# Side-chain swaps in a minibinder against ribosomal protein uL18

The target is large ribosomal subunit protein uL18 from Alphaproteobacteria.

Target sequence: MLKHLSSEERRTLANRGALKRKNPGKIRLSVFRSGRHIEIQAIDDVRGHTICAASSKEKDFQGKGWNIAGAELVGAAFAKRVVDAGIAENCYFDRGAYRYHGRVKALCEAIRAGGVRI

Starting binder, the first baseline: SEERELERAARRWSRLAVRAARFFDFSPAQVRAVFEARARRVRESGFSSELVRRIYSRWFRRAMRAQ

This is the structural model for those sequences.
Amino acid sequence: MLKHLSSEERRTLANRGALKRKNPGKIRLSVFRSGRHIEIQAIDDVRGHTICAASSKEKDFQGKGWNIAGAELVGAAFAKRVVDAGIAENCYFDRGAYRYHGRVKALCEAIRAGGVRI
Amino acid sequence: SEERELERAARRWSRLAVRAARFFDFSPAQVRAVFEARARRVRESGFSSELVRRIYSRWFRRAMRAQ
């Protein structure tokens, strides 16, 4: 039951459940954010594995994960990988428990600008 | 001044974008998309739309020559 989860965990599960119902069988673009870093994964929930990902933690990443510019660059890199994987038309964005603002918004808009239909 | 501030920000961001483009192997279309998304965000923050477009177009052209 959800009552033994943190507030953030409950929000994440609730948002994900609603999104999955509206996007059956689609690839979930799942965000992780910490104070220093931002990451995104393309997850095939039907098959249970990650198709591709991008992260500000990647070796030699030239931006910073804590600011808007870094999120934009991670999003652009991720979009290229999603397009190359052939799934750009079969995705939806899952912000988890994060507000659609700041780095998360910048990430999503960069992904969209890179040709991913979300 | 607003223009001087915007020019410094665009220059700094353009350097990061060029390095990222090399690291991630962006195509010219992908570099264009990155600059356009950034310019849109900067316009949303309250800078003059014409000024932002002019400055970021210039830095995009410079970035393409650097590749």

All structures and binding changes here come from computational prediction, and none is measured.

1. The first mutant combines A17I and Q30D. The binder's Ala17, in helix 1, grazes target Leu73, and Gln30, in helix 2, rests against target Lys80. With these swaps, the binder is predicted to rank far below the baseline, which stays. The mutant cannot be placed reliably on the target, so contacts do not show which swap is responsible.

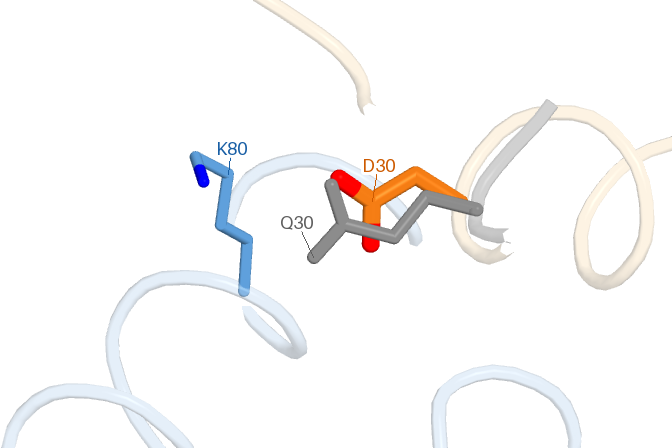
Q30D beside target Lys80, with the old side chain gray, the new one orange and the target's residues blue. Dashes in these pictures mark polar contacts in a single prediction; the description keeps to bonds found in a majority of the models.

2. L16K and R19L both change helix 1. Leu16 lightly touches target Gln62, Gly63, Ala69 and Leu73, while Arg19 lies against target Gln62 and hydrogen-bonds to it. This form is predicted to perform far worse than the baseline and is dropped. No dependable binding geometry emerges. Leucine cannot make the side-chain hydrogen bond, and lysine brings a charge to a partly nonpolar patch, so either could contribute.

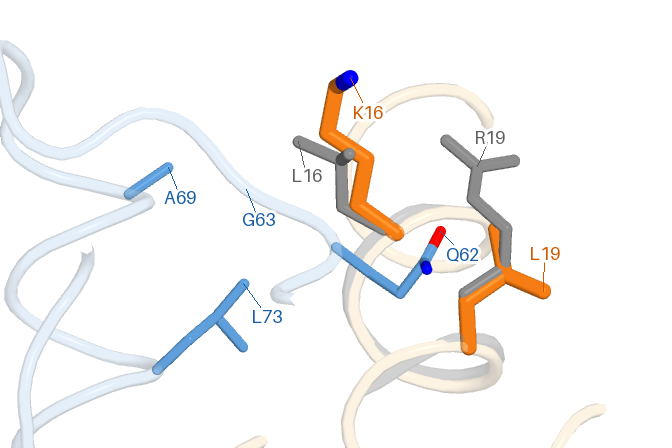
L16K and R19L with target Gln62, Gly63, Ala69 and Leu73.

3. A37L and R41P fall in helix 2. Ala37 just reaches target Ala113. Arg41 leans on target Ile68 and Ala106 and forms salt bridges with Glu72 and Glu109. The prediction is a large regression, and the baseline stands. The mutant's placement is uncertain. Proline lacks the backbone amide hydrogen that a helix relies on and may distort this one, though crowding by leucine is also possible.

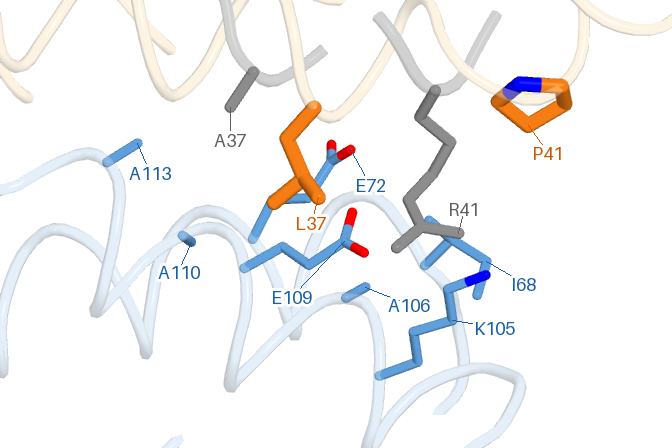
R41P and A37L overlaid on the baseline pose, near target Ile68, Glu72, Glu109 and Ala113.

4. L16Y comes with F23I, both in helix 1. Leu16 makes only glancing contacts, while Phe23 lies along the target loop at Lys59, Asp60 and Phe61. Applied to the baseline, the pair is predicted to disfavor binding and is not kept. There is no trustworthy pose to explain the loss. Tyrosine may be too bulky, or isoleucine, which branches close to the backbone, may fit the loop poorly.

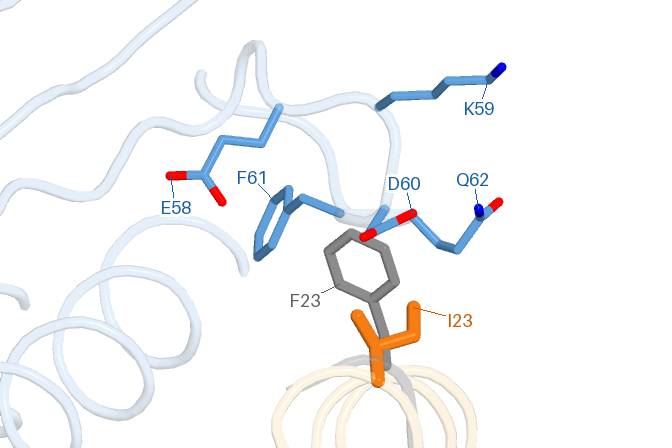
F23I beside target Lys59, Asp60 and Phe61.

5. R41D alone reverses the charge of the helix 2 residue that bridges target Glu72 and Glu109. Predicted binding deteriorates sharply versus the baseline, so Arg41 stays. The new contacts are unresolved, but aspartate would put a negative charge next to both glutamates. Repulsion in place of attraction is the likely reason.

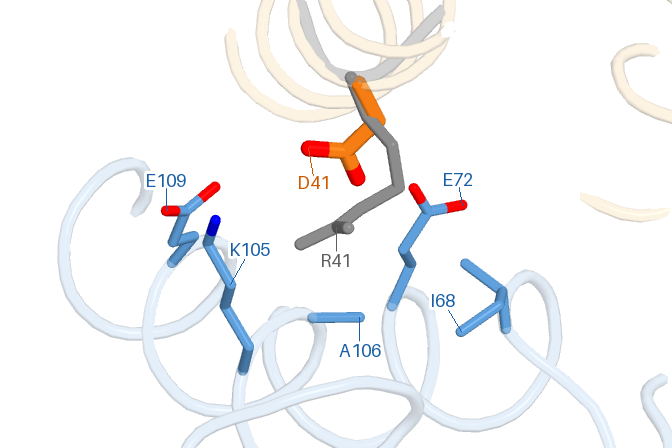
R41D overlaid on the baseline pose, near target Ile68, Glu72 and Glu109.

6. F24D is paired with R41P. Phe24, at the end of helix 1, nestles against target Phe61, Ala77 and Arg81, and Arg41 holds its salt bridges. Following these swaps, modelled binding is greatly reduced, and both are discarded. The mutant finds no convincing position on the target. Losing an aromatic contact on one helix while putting proline into the other could loosen both.

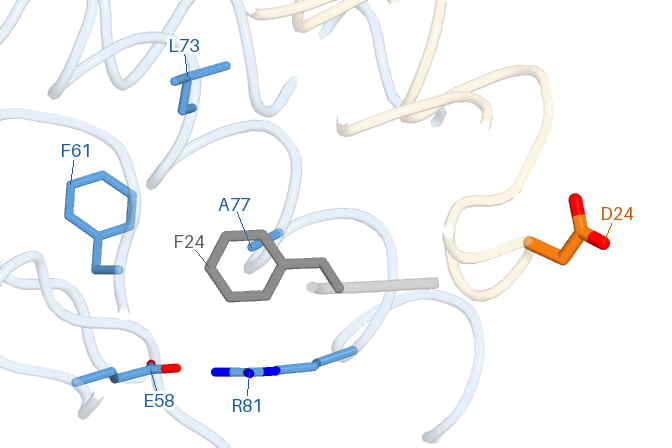
F24D overlaid on the baseline pose, near target Phe61, Ala77 and Arg81.

7. W13F and V34R alter helices 1 and 2, respectively. Trp13 sits against target Ala69 and hydrogen-bonds to Glu72, while Val34 skims target Leu73 and Ala76. With this pair, the binder is expected to rank far below the baseline, which is retained. No reliable complex is available to inspect. A long, charged arginine may be hard to accommodate against this largely nonpolar stretch of target helix.

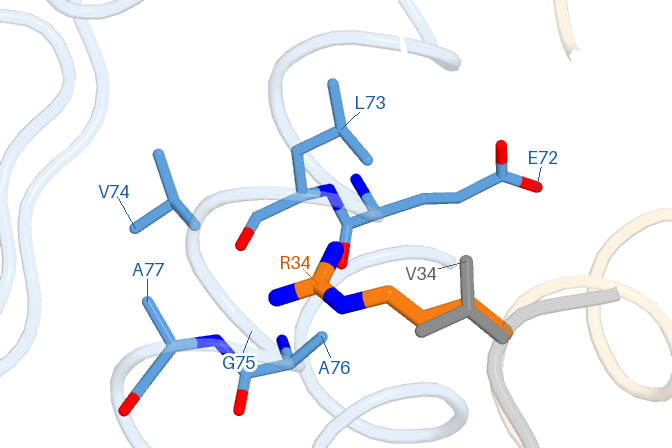
V34R overlaid on the baseline pose, near target Glu72, Leu73 and Ala76.

8. F23S and V34L replace the ring lying along target Lys59, Asp60 and Phe61 and the valine that skims target Leu73 and Ala76. This form is predicted to perform far better than the baseline and takes its place. Ser23 hydrogen-bonds to the backbone of target Asp60, and Leu34 presses against target Glu72, while binder Phe24 loses contact with target Arg81. A small hydroxyl plausibly suits the loop's exposed backbone, and leucine reaches farther than valine without adding charge. The gain cannot be assigned to either swap alone.

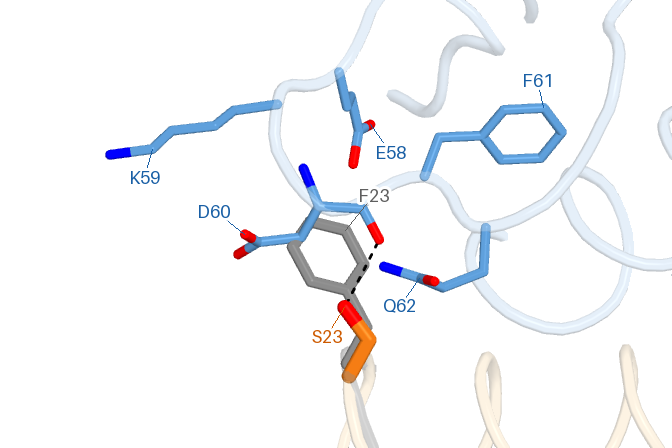
F23S beside target Lys59, Asp60, Phe61 and Gln62.

9. F24D and R41G are made together. In the new baseline, Phe24 touches target Phe61 and Ala77, and Arg41 meets target Ile68 and Ala106 while bridging Glu72 and Glu109. The computed result is a regression, so neither swap is kept. Asp24 forms a salt bridge with target Arg81, and Gly41 has no lasting contact. Binder Glu44 pairs with target Lys105 and binder Ala20 reaches target Gln62, but Ser23 loses its hydrogen bond. The new charge pairs apparently do not repay the lost contacts, and glycine may also weaken helix 2.

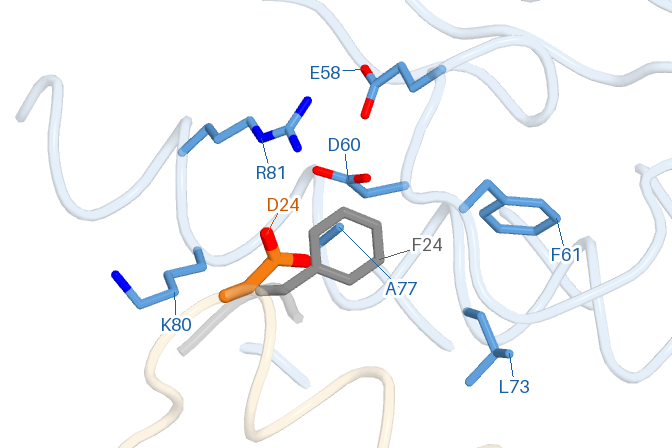
F24D among target Phe61, Ala77, Lys80 and Arg81.

10. A20L is combined with W59E. Ala20, in helix 1, sits against target Leu73, whereas Trp59, in helix 3, has no consistent contact with the target. The pair is predicted to disfavor binding strongly, leaving the baseline in place. Leu20 still meets Leu73, and Glu59 stays off the target. Although some contacts form elsewhere, Ser23 loses its hydrogen bond, Phe24 leaves target Phe61, and Phe26 leaves target Ala77. Leucine may wedge the surfaces apart, or losing tryptophan may disturb the binder's own fold.

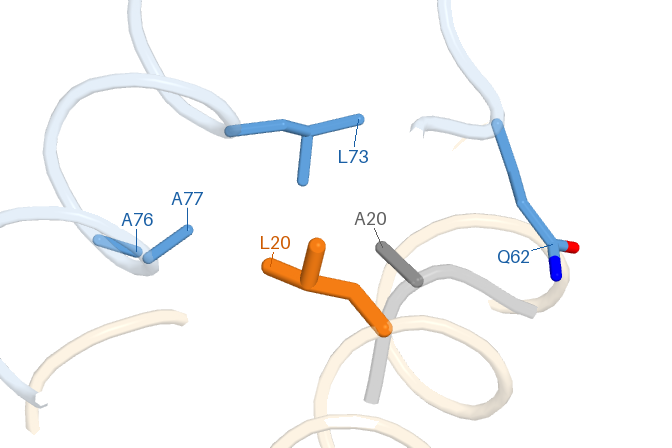
A20L with target Gln62, Leu73, Ala76 and Ala77.

11. S23K and F26Y change the end of helix 1 and the loop after it. Ser23 bonds to the backbone of target Asp60, and Phe26 covers target Ala76, Ala77 and Lys80. Computed binding deteriorates steeply versus the baseline, and the mutant is set aside. Its pose is too uncertain to give a cause. Lysine probably cannot reproduce serine's short-reach hydrogen bond, and tyrosine's hydroxyl may sit badly against the alanines.

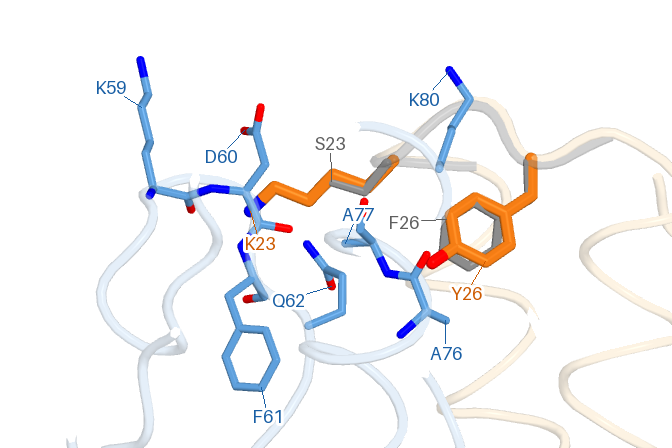
F26Y and S23K overlaid on the baseline pose, near target Asp60, Ala76, Ala77 and Lys80.

12. R19E is paired with E44F. Arg19 hydrogen-bonds to target Gln62, and Glu44, in helix 2, lies near the like charge of target Glu109. Following the swaps, predicted binding is much reduced, and the baseline carries on. No clear binding mode appears. Any relief from removing the like charge may be outweighed by losing arginine's reach and hydrogen-bond donors, although Phe44 could carry its own cost.

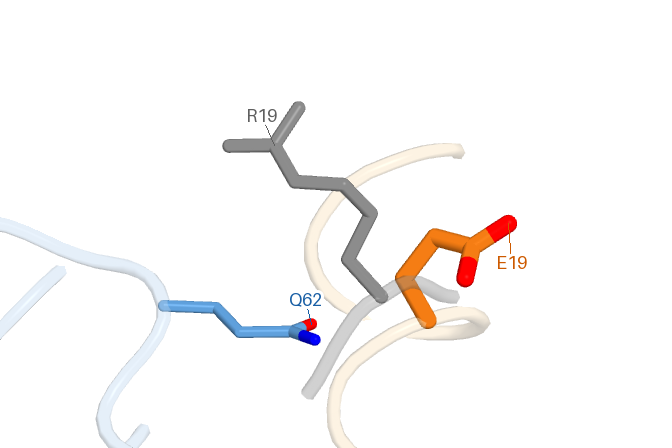
R19E beside target Gln62.

13. L16Y now comes with D25R. Leu16 brushes target Gln62, Ala69 and Leu73, and Asp25, in the binder's loop, has slight contact with target Lys80. With these swaps, the binder is predicted to rank far below the baseline, so both are dropped. The new contacts cannot be read with confidence. Arg25 could repel Lys80, and the tyrosine ring may again be too large for its space.

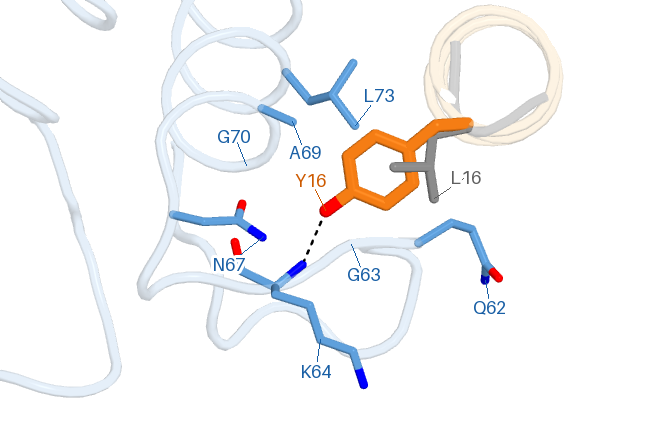
L16Y with target Gln62, Gly63, Ala69 and Leu73.

14. F24Y adds a hydroxyl to the ring that rests on target Phe61 and Ala77. This form is predicted to perform better than the baseline and is carried forward. Tyr24 keeps the Ala77 contact and hydrogen-bonds through its backbone to target Lys80, while binder Leu16 settles against target Gln62. Because the new bond does not use the hydroxyl, the benefit may come from a small shift in how the binder sits.

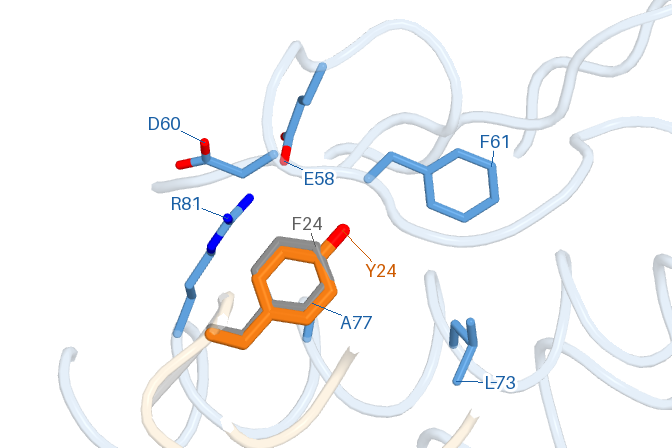
F24Y among target Asp60, Phe61, Ala77 and Arg81.

15. W13F is combined with R41H. Trp13 lies against target Ala69 and Glu72, and Arg41 touches target Ile68 and Ala106 while bridging Glu72 and Glu109. The prediction is an improvement, and this mutant becomes the baseline. Phe13 keeps the Ala69 contact, and His41 keeps Ile68 but has no salt bridges. Binder Ala37 now meets target Ala110, binder Arg38 lies against target Ala69 and Glu72, and binder Glu44 is no longer close to target Glu109. The smaller side chains may let helix 2 seat more closely, though their separate effects are unknown.

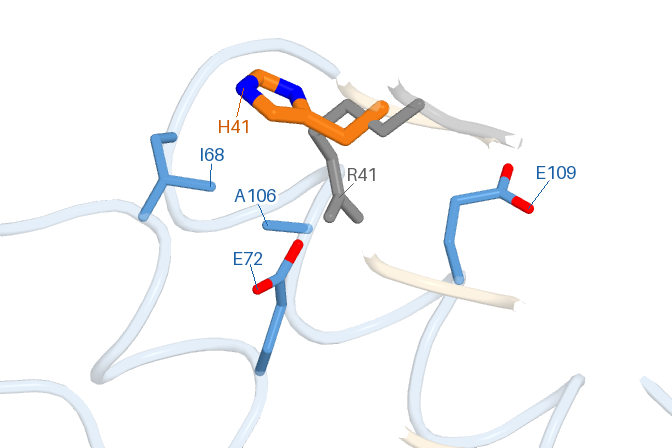
R41H with target Ile68, Glu72, Ala106 and Glu109.

16. A20S and R40L replace the alanine against target Leu73 and a helix 2 arginine that forms a salt bridge with target Glu109. Applied to the baseline, the pair is predicted to be roughly binding-neutral and is not adopted. Ser20 maintains the Leu73 contact, Leu40 only grazes Glu109, and binder Arg19 no longer rests on target Gln62. Serine seems small enough to fit and the salt bridge seems dispensable, unless opposing effects cancel.

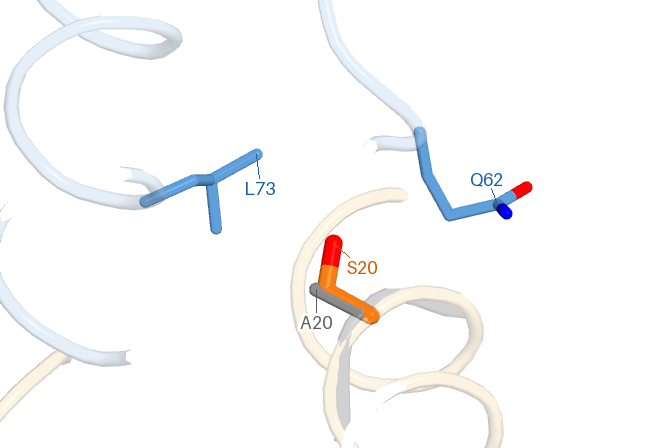
A20S beside target Gln62 and Leu73.

17. L16G is paired with Q30P. Leu16 now sits against target Gln62 and Leu73, and Gln30 against target Lys80. Following these swaps, expected binding is greatly reduced, and the baseline is unchanged. The mutant has no well-defined placement. Glycine removes a nonpolar side chain and proline constrains the backbone, so lost packing, disturbed helices or both may be responsible.

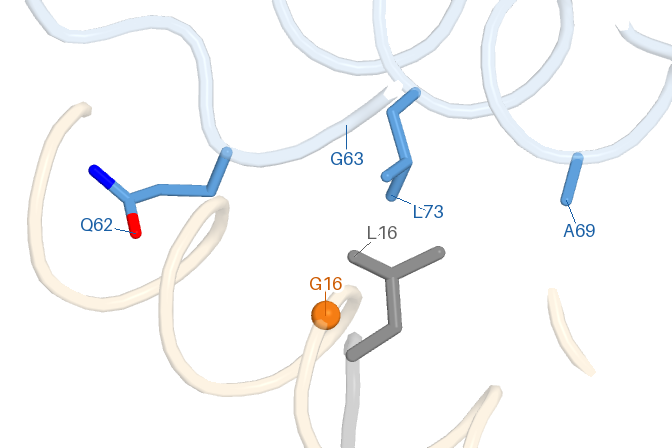
L16G with target Gln62, Gly63, Ala69 and Leu73.

The best design overall is mutant 15, which carries W13F, F23S, F24Y, V34L and R41H. It is predicted to bind far better than the starting binder, and its interface is modelled with confidence.

Final sequence: SEERELERAARRFSRLAVRAARSYDFSPAQVRALFEARARHVRESGFSSELVRRIYSRWFRRAMRAQ

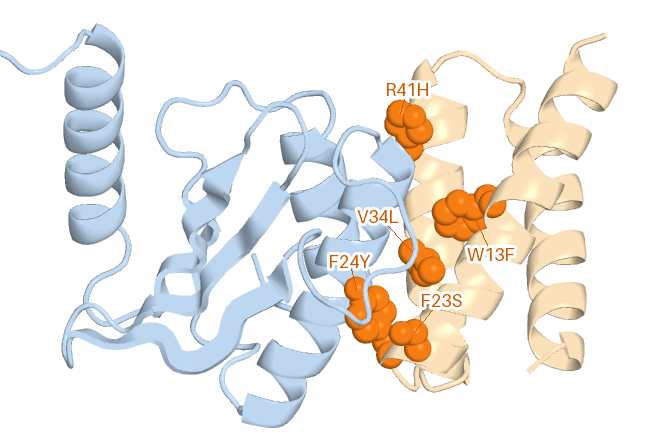
The final complex, with the target pale blue, the binder pale orange and the side chains that differ from the start as orange spheres.

The predictions favor a binder that covers the target helix from Ile68 to Lys80 with mostly nonpolar side chains of well-matched size. Binder Phe13 meets target Ala69, while Leu16, a small residue at 20 and Leu34 gather around target Leu73. The aromatic rings of Tyr24 and Phe26 cover target Ala77, and Gln30 and the backbone at binder positions 24 and 25 hold target Lys80. The target's loop appears to suit polar partners, with binder Ser23 bonding to Asp60 and Gln62 and binder Arg19 lying along Gln62.

On helix 2, the favored design puts Ala33 and Ala37 against target Ala113 and Ala110, and a compact His41 against target Ile68. Binder Arg38, Arg40 and Glu44 pair with target Glu72, Glu109 and Lys105, respectively, although close fit seems to matter more than keeping every salt bridge.

The clearest thing to avoid is aspartate at binder position 41. On the evidence of paired swaps only, the predictions also disfavor proline or glycine in the contacting helices, charged residues at 16, 23, 24 or 34, added bulk at 16, leucine at 20, and the loss of Arg19, Phe26, Gln30 or Trp59.